Engineer: An aspartate juts from a loop of our target, an SSI family serine proteinase inhibitor from Nonomuraea, and a nanobody is modelled around it. Numbering runs sequentially along each chain, with no antibody scheme.

The target is: MKGSAIKTMALAVLSGALVAGTALPATAELRPRGTLKISIKTDGGTKTVRLACDPDGGTHPKPKVACDLLRKVKGKPARLRKDDVICTKEYMPHKVRVAGTWRGRKIFFMGTFDNACLMKAAGGALYSF

The starting nanobody is: QVQLVESGGGLVQAGGSLRLSCAASGSTFRVGSMGWYRQAPGKQRDFLAVISRSGRTLYADSVKGRFTISRDNAKNTAYLQMNSLKVEDTAVYYCAALDRYDYEKTYWGQGTQVTVSS

Predicted complex (target, then binder):
């Protein structure tokens, strides 16, 4: 008998593979590799955004720029701090909170800065909202 | 911990000059930018000048051309050269330093009195 079993296996492969296997939902590839909630509290209230990275999105006004910053520091907001800073010391405190996940790792950062200049020196465009 | 001690204040005639010094001690590797502020009686503390570790500077408009900030990193000391002093420059002068690694921490000196007589 000349491999007639191959014909039966080929028919099962064609009918099964075309219907079930190719319809994988694109939602698995839409899940971001990083998701963060970022809050800035001042005397005027609290502003909160959500940032998604890879793919970049969320409610942050500049998600691509913010994610590019985070990619350079492997999702560690404290590493965004610039050296050699000059700021005045006017007191208008900005309390920052960053929480979420970055490529499976939990992220948490909190800082209170005496003013917006120090906050921007600490985090750049991540805190521009 | 970082401690800052100001010196060089005192009484001076209008038109004269003073040089203030601010010496940092303790964990001086943590000293980032250094700056000078002043507070006259009944007024808020005013920014005067700031200098980064690499020597970049920023001045308040009220003192540009008369005051010069500098630093000696080997001595962990900042200076404020004050020329063409006016009676209005009478105040307590404070040194401040930003922690290089923790922008939540600012170190302050106790202040030194500058009195300009006419």
């Amino acid at each position: 008998m000349k491999g007639s079993a191959i014909k039966t296996m080929a028919l099962a492969v064609l009918s099964g593979a075309l219907v079930a296997g190719t319809a994988l939902p694109a939602t698995a590839e839409l899940r971001p590799r990083g998701t963060l909630k970022i809050s800035i509290k001042t005397d005027g209230g609290t502003k909160t955004v959500r940032l998604a990275c890879d793919p970049d999105g969320g409610t942050h006004p500049k998600p691509k720029v913010a994610c590019d910053l985070l990619r350079k520091v492997k999702g560690k907001p404290a590493r965004l701090r610039k050296d050699d800073v000059i700021c005045t010391k006017e007191y208008m405190p900005h309390k920052v909170r960053v929480a979420g996940t970055w490529r499976g790792r939990k992220i948490f950062f909190m800082g209170t800065f005496d003013n917006a200049c120090l906050m921007k020196a600490a985090g750049g465009a991540l805190y521009s909202f | 911990q970082v401690q800052l001690v100001e010196s060089g204040g005192g009484l001076v005639q209008a038109g004269g000059s003073l040089r203030l010094s601010c010496a940092a001690s303790g964990s001086t590797f943590r000293v980032g930018s250094m700056g000078w502020y002043r507070q006259a009686p009944g007024k808020q503390r005013d920014f005067l000048a700031v200098i980064s570790r690499s020597g970049r500077t920023l001045y308040a408009d009220s003192v540009k051309g008369r005051f010069t900030i500098s630093r000696d990193n080997a001595k962990n000391t900042a200076y404020l050269q004050m020329n063409s002093l006016k009676v209005e420059d009478t105040a307590v002068y404070y040194c401040a330093a930003l922690d290089r690694y923790d922008y939540e921490k600012t170190y302050w000196g106790q202040g030194t009195q500058v009195t300009v007589s006419s």

How do they meet?

Analyst: Every structure and outcome here is computed, and none has been confirmed by experiment. That aspartate, the target's Asp84, hydrogen bonds with Ser52, Arg53, Ser54 and Arg56 in the binder's CDR2. CDR3 covers a nonpolar patch made of the target's Val85, Phe113, Leu118, Ala121 and Ala122, while the framework meets the target's Thr88 and Lys89. Each variant is built on and compared with the baseline, the best design so far.

Engineer: What happens with valine 50 to proline and isoleucine 51 to leucine, in CDR2?

Analyst: The variant ranks far lower. Val50 rests against the target's Ile86, which Ile51 only grazes, and after the edits the nanobody cannot be placed reliably. Proline may distort the strand leading into the loop, but the two edits are not separated.

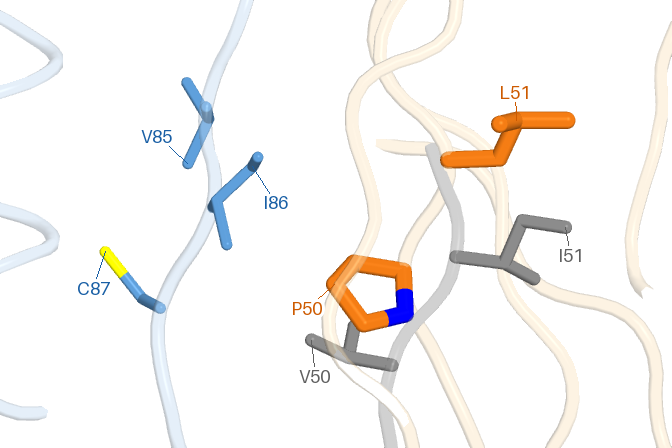
Valine 50 to proline and isoleucine 51 to leucine, with old side chains gray, new ones orange, and the target's Val85, Ile86 and Cys87 blue. In every panel, a dashed line is a polar contact in that particular model; some don't hold up in repeat predictions, and the text doesn't count them.

Engineer: And arginine 100 to tyrosine, in CDR3?

Analyst: Predicted affinity falls sharply. Arg100 forms a salt bridge with the target's Asp83, and the tyrosine variant has no dependable binding arrangement. A neutral ring cannot replace that charge pairing, which probably contributes.

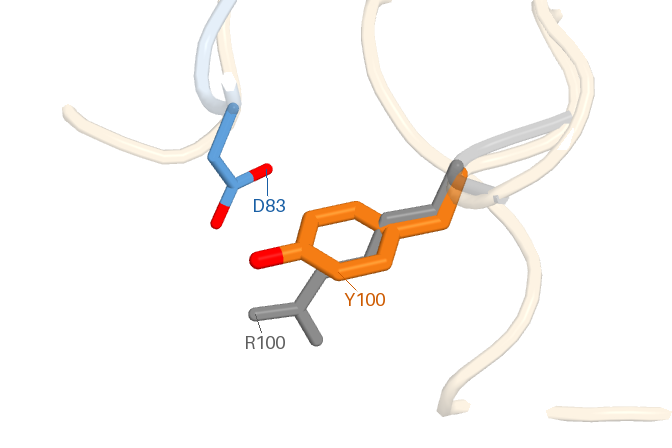
Arginine 100 to tyrosine, overlaid on the earlier design's pose, beside the target's Asp83.

Engineer: What about tyrosine 103 to leucine with glutamate 104 to serine, also in CDR3?

Analyst: This pair is predicted to boost binding, and it becomes the baseline. Leu103 keeps the tyrosine's contacts with the target's Val85, Phe113, Ala121 and Ala122. It leaves the target's Arg81 and lies against Lys82 instead of hydrogen bonding to its backbone. Ser104 gives up the glutamate's bond to the target's Thr112 backbone and sits against Gly111 and Phe113.

Elsewhere, the binder's Leu58 gains contact with the target's Ile86 and Thr88, while its Tyr101 loses a backbone bond to the target's Arg81. Leucine may suit the nonpolar patch better, or removing the charge may help, but neither edit can take the credit alone.

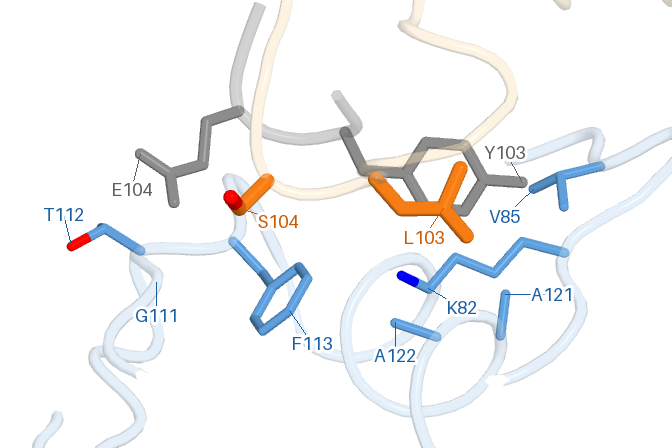
Tyrosine 103 to leucine and glutamate 104 to serine, with the target's Val85, Thr112, Phe113, Ala121 and Ala122.

Engineer: How does serine 104 to aspartate fare?

Analyst: It ranks far lower, so serine stays. Both side chains lie against the target's Gly111 and Phe113, so the contacts don't explain the drop. One possibility is that a carboxylate is costly to strip of water there, which would also fit the gain when glutamate is replaced.

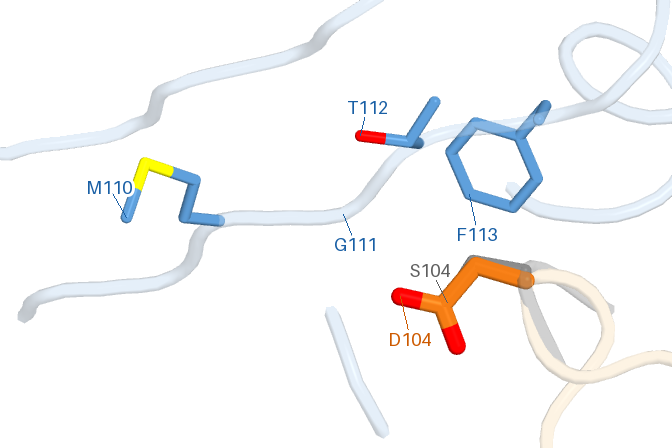
Serine 104 to aspartate beside the target's Met110, Gly111, Thr112 and Phe113.

Engineer: Suppose serine 52 to alanine comes with arginine 100 to tyrosine?

Analyst: Together they are predicted to diminish binding greatly. Ala52 still touches the target's Asp84 but has no hydroxyl to bond with it, and the backbone bonds from the binder's Arg53 and Ser54 to that aspartate vanish too. Tyr100 hydrogen bonds to the target's Asp83, which Arg100 only brushes in this baseline. Ser52 may organize the loop around Asp84, though the tyrosine edit, already unfavorable alone, could share the blame.

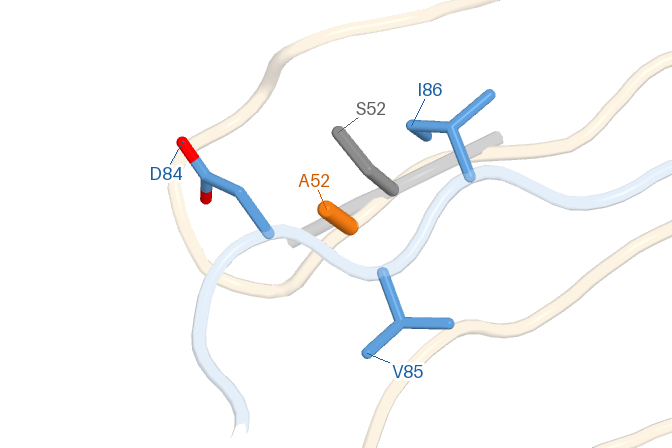
Serine 52 to alanine near the target's Asp84, Val85 and Ile86.

Engineer: What of serine 54 to glycine plus leucine 103 to proline?

Analyst: Predicted affinity falls steeply, and no credible complex emerges. Ser54 holds the target's Asp84 through both backbone and side chain, and Leu103 covers the nonpolar patch. Glycine removes a hydroxyl and loosens CDR2, while proline constrains CDR3, so either could be responsible.

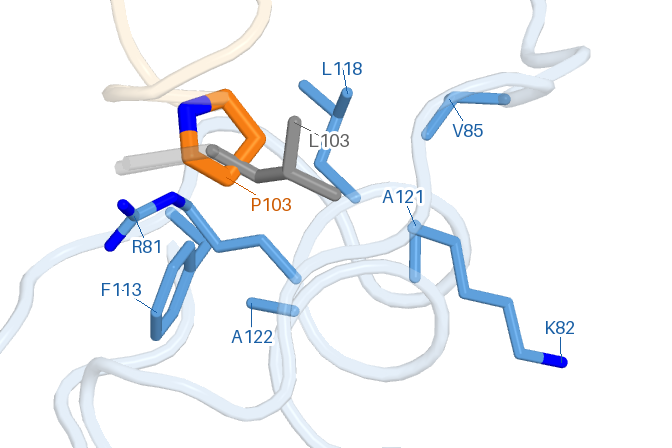
Leucine 103 to proline among the target's Val85, Phe113, Leu118, Ala121 and Ala122.

Engineer: And leucine 58 to isoleucine, in CDR2, with leucine 103 to methionine?

Analyst: That variant ranks lower. Ile58 keeps the target's Ile86 but loses Thr88, and Met103 keeps the nonpolar patch but loses the target's Lys82. Both edits preserve hydrophobic character, which suggests that shape matters at one or both positions.

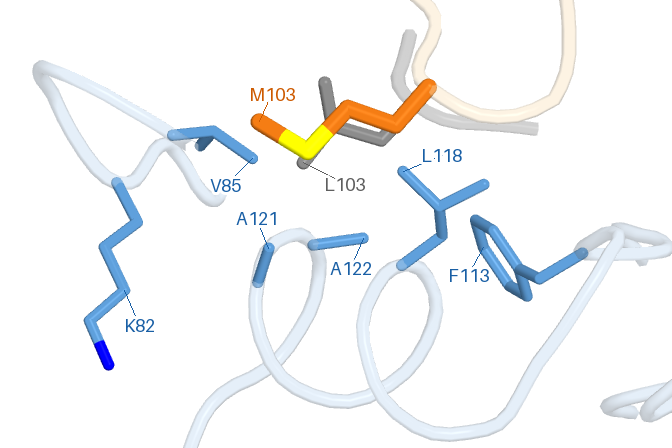
Leucine 103 to methionine with the target's Lys82, Val85, Phe113, Ala121 and Ala122.

Engineer: What does tyrosine 101 to lysine do in CDR3?

Analyst: Predicted affinity rises, and Lys101 joins Leu103 and Ser104 in the baseline. Tyr101 only skims the target's Ala78. The lysine sits near the target's Arg81, a like charge, so its own contact doesn't account for the gain. However, Arg81 now bonds to the backbone of the binder's Arg100 and touches Leu103, so the benefit may come from CDR3 settling differently.

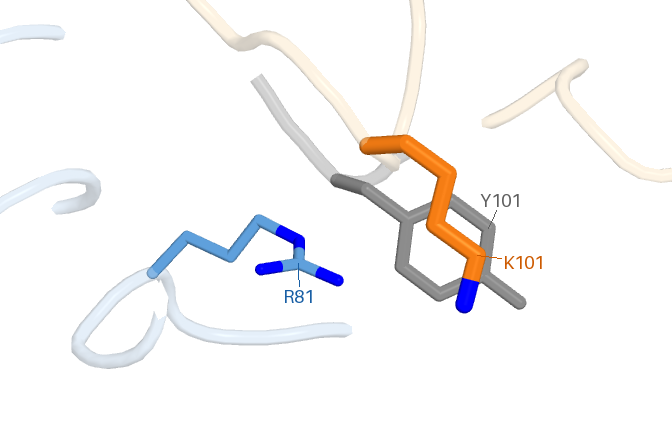
Tyrosine 101 to lysine beside the target's Arg81.

Engineer: How about arginine 56 to tryptophan and arginine 100 to asparagine?

Analyst: The pair ranks far lower and leaves the nanobody's position uncertain. In the baseline, Arg56 forms a salt bridge with the target's Asp84, bonds to its backbone and leans on Ile86, while Arg100 pairs with the target's Asp83. Losing both positive charges opposite this acidic stretch is a likely cause.

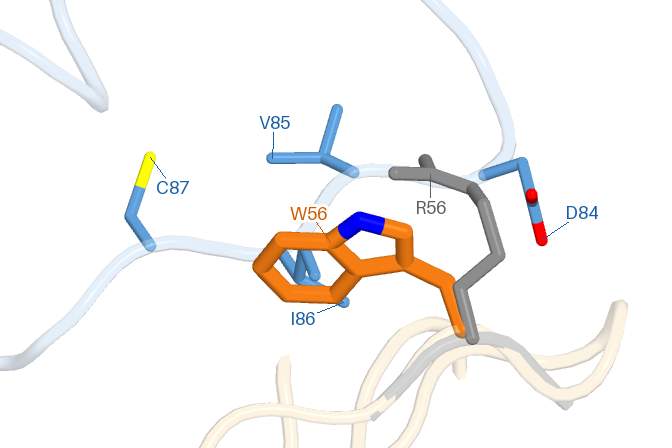
Arginine 56 to tryptophan, overlaid on the earlier design's pose, near the target's Asp84 and Ile86.

Engineer: And valine 50 to phenylalanine?

Analyst: It is predicted to diminish binding sharply. Valine's close fit against the target's Ile86 gives way to glancing contacts with Ile86, Cys87 and Lys89. In CDR3, Leu98 loses the target's Val85, and Arg100 and Leu103 lose Arg81. The ring seems too bulky, shifting the interface well beyond its own position.

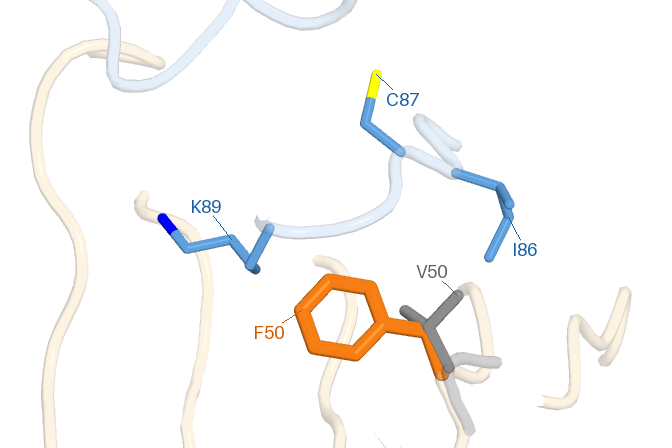
Valine 50 to phenylalanine with the target's Ile86, Cys87 and Lys89.

Engineer: What follows from arginine 56 to tyrosine?

Analyst: Predicted affinity falls a long way, with no trustworthy placement on the target. This edit isolates position 56. Tyrosine could in principle cover the target's Ile86 and donate a hydrogen bond, but it cannot form the salt bridge to Asp84, so arginine's charge and reach appear important.

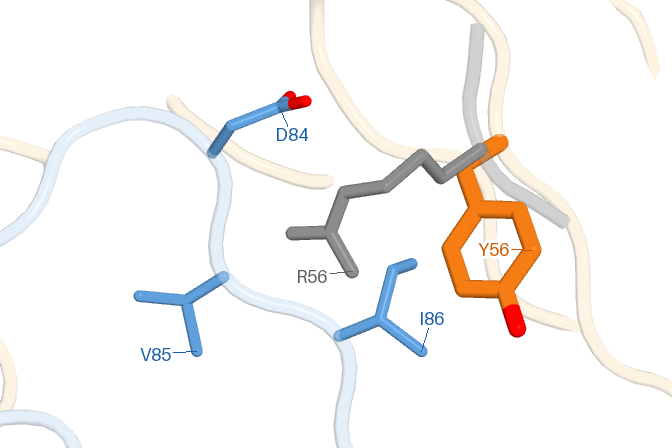
Arginine 56 to tyrosine beside the target's Asp84, Val85 and Ile86.

Engineer: In CDR1, what about serine 33 to glycine?

Analyst: The variant ranks far lower. Ser33 makes only faint contact with the target's Val85, and glycine makes no lasting contact. So small a difference doesn't explain the result, though added backbone flexibility might.

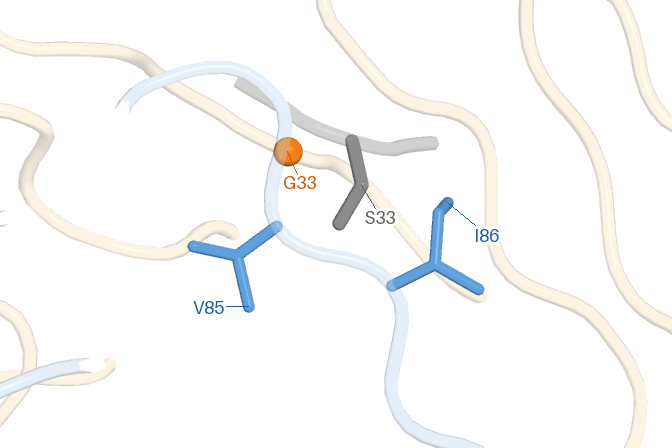
Serine 33 to glycine near the target's Val85 and Ile86.

Engineer: And isoleucine 51 to threonine with threonine 57 to aspartate, in CDR2?

Analyst: These are predicted to diminish binding greatly. Position 51 has no stable target contact before or after, and position 57 just grazes the target's Ile86 either way. Yet the binder's Arg100 and Leu103 both lose the target's Arg81. The effect looks indirect, perhaps through weaker packing inside the nanobody or an added negative charge near an acidic loop.

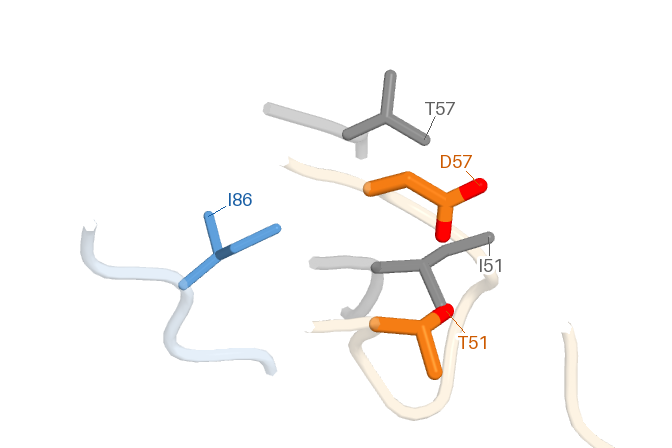
Threonine 57 to aspartate and isoleucine 51 to threonine, with the target's Ile86.

Engineer: How do serine 52 to arginine and arginine 53 to serine compare with the baseline?

Analyst: The swap ranks far lower and yields no reliable complex. Ser52 bonds to the target's Asp84 at close range, whereas Arg53 uses its backbone, which serine could also supply. Crowding by arginine at 52 is therefore plausible, although that edit is not isolated.

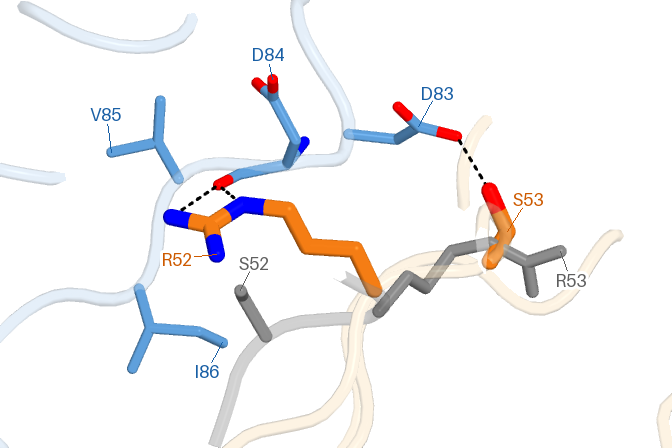
Serine 52 to arginine and arginine 53 to serine, near the target's Asp83, Asp84, Val85 and Ile86.

Engineer: What about arginine 56 to isoleucine with leucine 58 to proline?

Analyst: Predicted affinity falls heavily. Ile56 still touches the target's Ile86 but loses the salt bridge and hydrogen bond to Asp84. Position 58 moves from the target's Thr88 to Ile86, which the binder's Ser52 now touches too. Extra packing there apparently cannot replace the polar bonds, and proline may also strain the backbone.

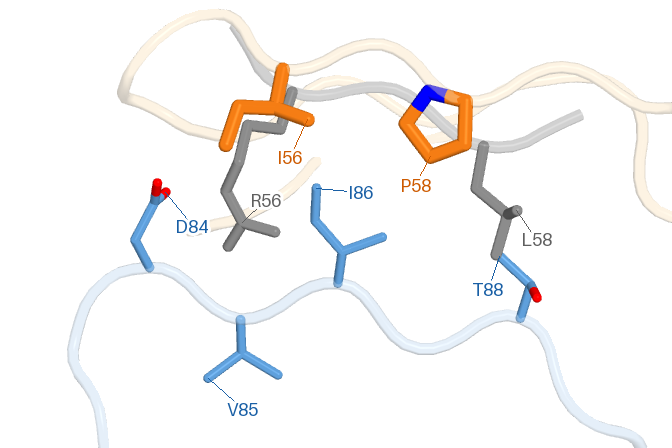
Arginine 56 to isoleucine and leucine 58 to proline, with the target's Asp84, Ile86 and Thr88.

Engineer: And serine 52 to aspartate with leucine 103 to isoleucine?

Analyst: This variant ranks far lower, and its binding geometry is unresolved. Aspartate replaces a hydrogen bond donor to the target's Asp84 with a like charge that probably repels it. Isoleucine branches closer to the backbone than leucine and may fit less well against the target's Val85 and Phe113. Their shares of the loss are unknown.

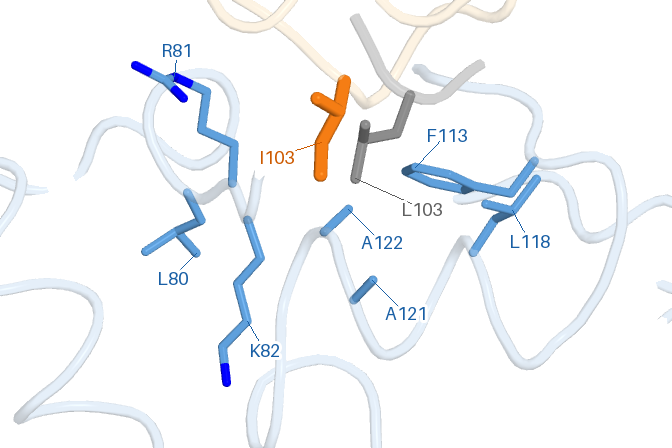
Leucine 103 to isoleucine among the target's Arg81, Phe113, Leu118, Ala121 and Ala122.

Engineer: Which design is best overall?

Analyst: The one carrying tyrosine 101 to lysine, tyrosine 103 to leucine and glutamate 104 to serine. It ranks far higher than the start, and its interface is predicted with confidence.

Its sequence is: QVQLVESGGGLVQAGGSLRLSCAASGSTFRVGSMGWYRQAPGKQRDFLAVISRSGRTLYADSVKGRFTISRDNAKNTAYLQMNSLKVEDTAVYYCAALDRKDLSKTYWGQGTQVTVSS

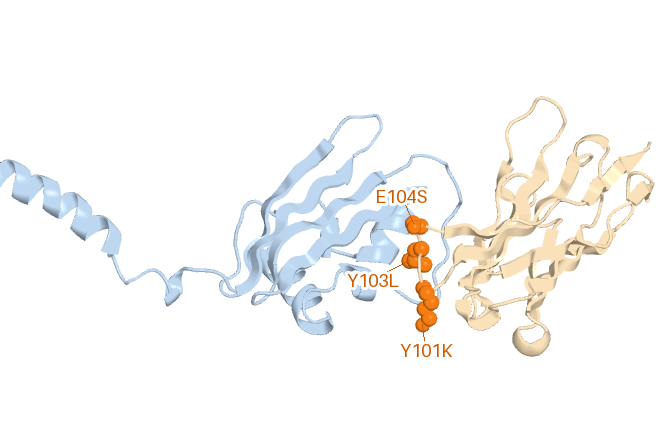
The whole final complex, with the target pale blue, the binder pale orange and the side chains that differ from the start as orange spheres.

Engineer: So what does this target want from a binder?

Analyst: The predictions favor hydrogen bond donors and positive charge at its acidic loop. The target's Asp84 is held by a small hydroxyl at binder position 52, the backbone at 53, serine at 54 and arginine at 56, while its Asp83 pairs with the binder's Arg100.

Nearby, they favor nonpolar side chains of modest size: the binder's Val50 against the target's Ile86, Leu58 against Thr88, and Leu103 on the patch around Phe113. The best design also has a small, neutral serine at 104 and a lysine at 101, whose benefit seems indirect. The binder's Tyr37, Phe47, Leu98 and Thr106 make contacts too, but no variant tests them.

The predictions disfavor bulk at 50, aromatic replacements for Arg56 or Arg100, aspartate at 104 and glycine at 33. On the less direct evidence of paired edits, they also argue against replacing Ser52, adding acidic residues to CDR2 or putting proline at the interface.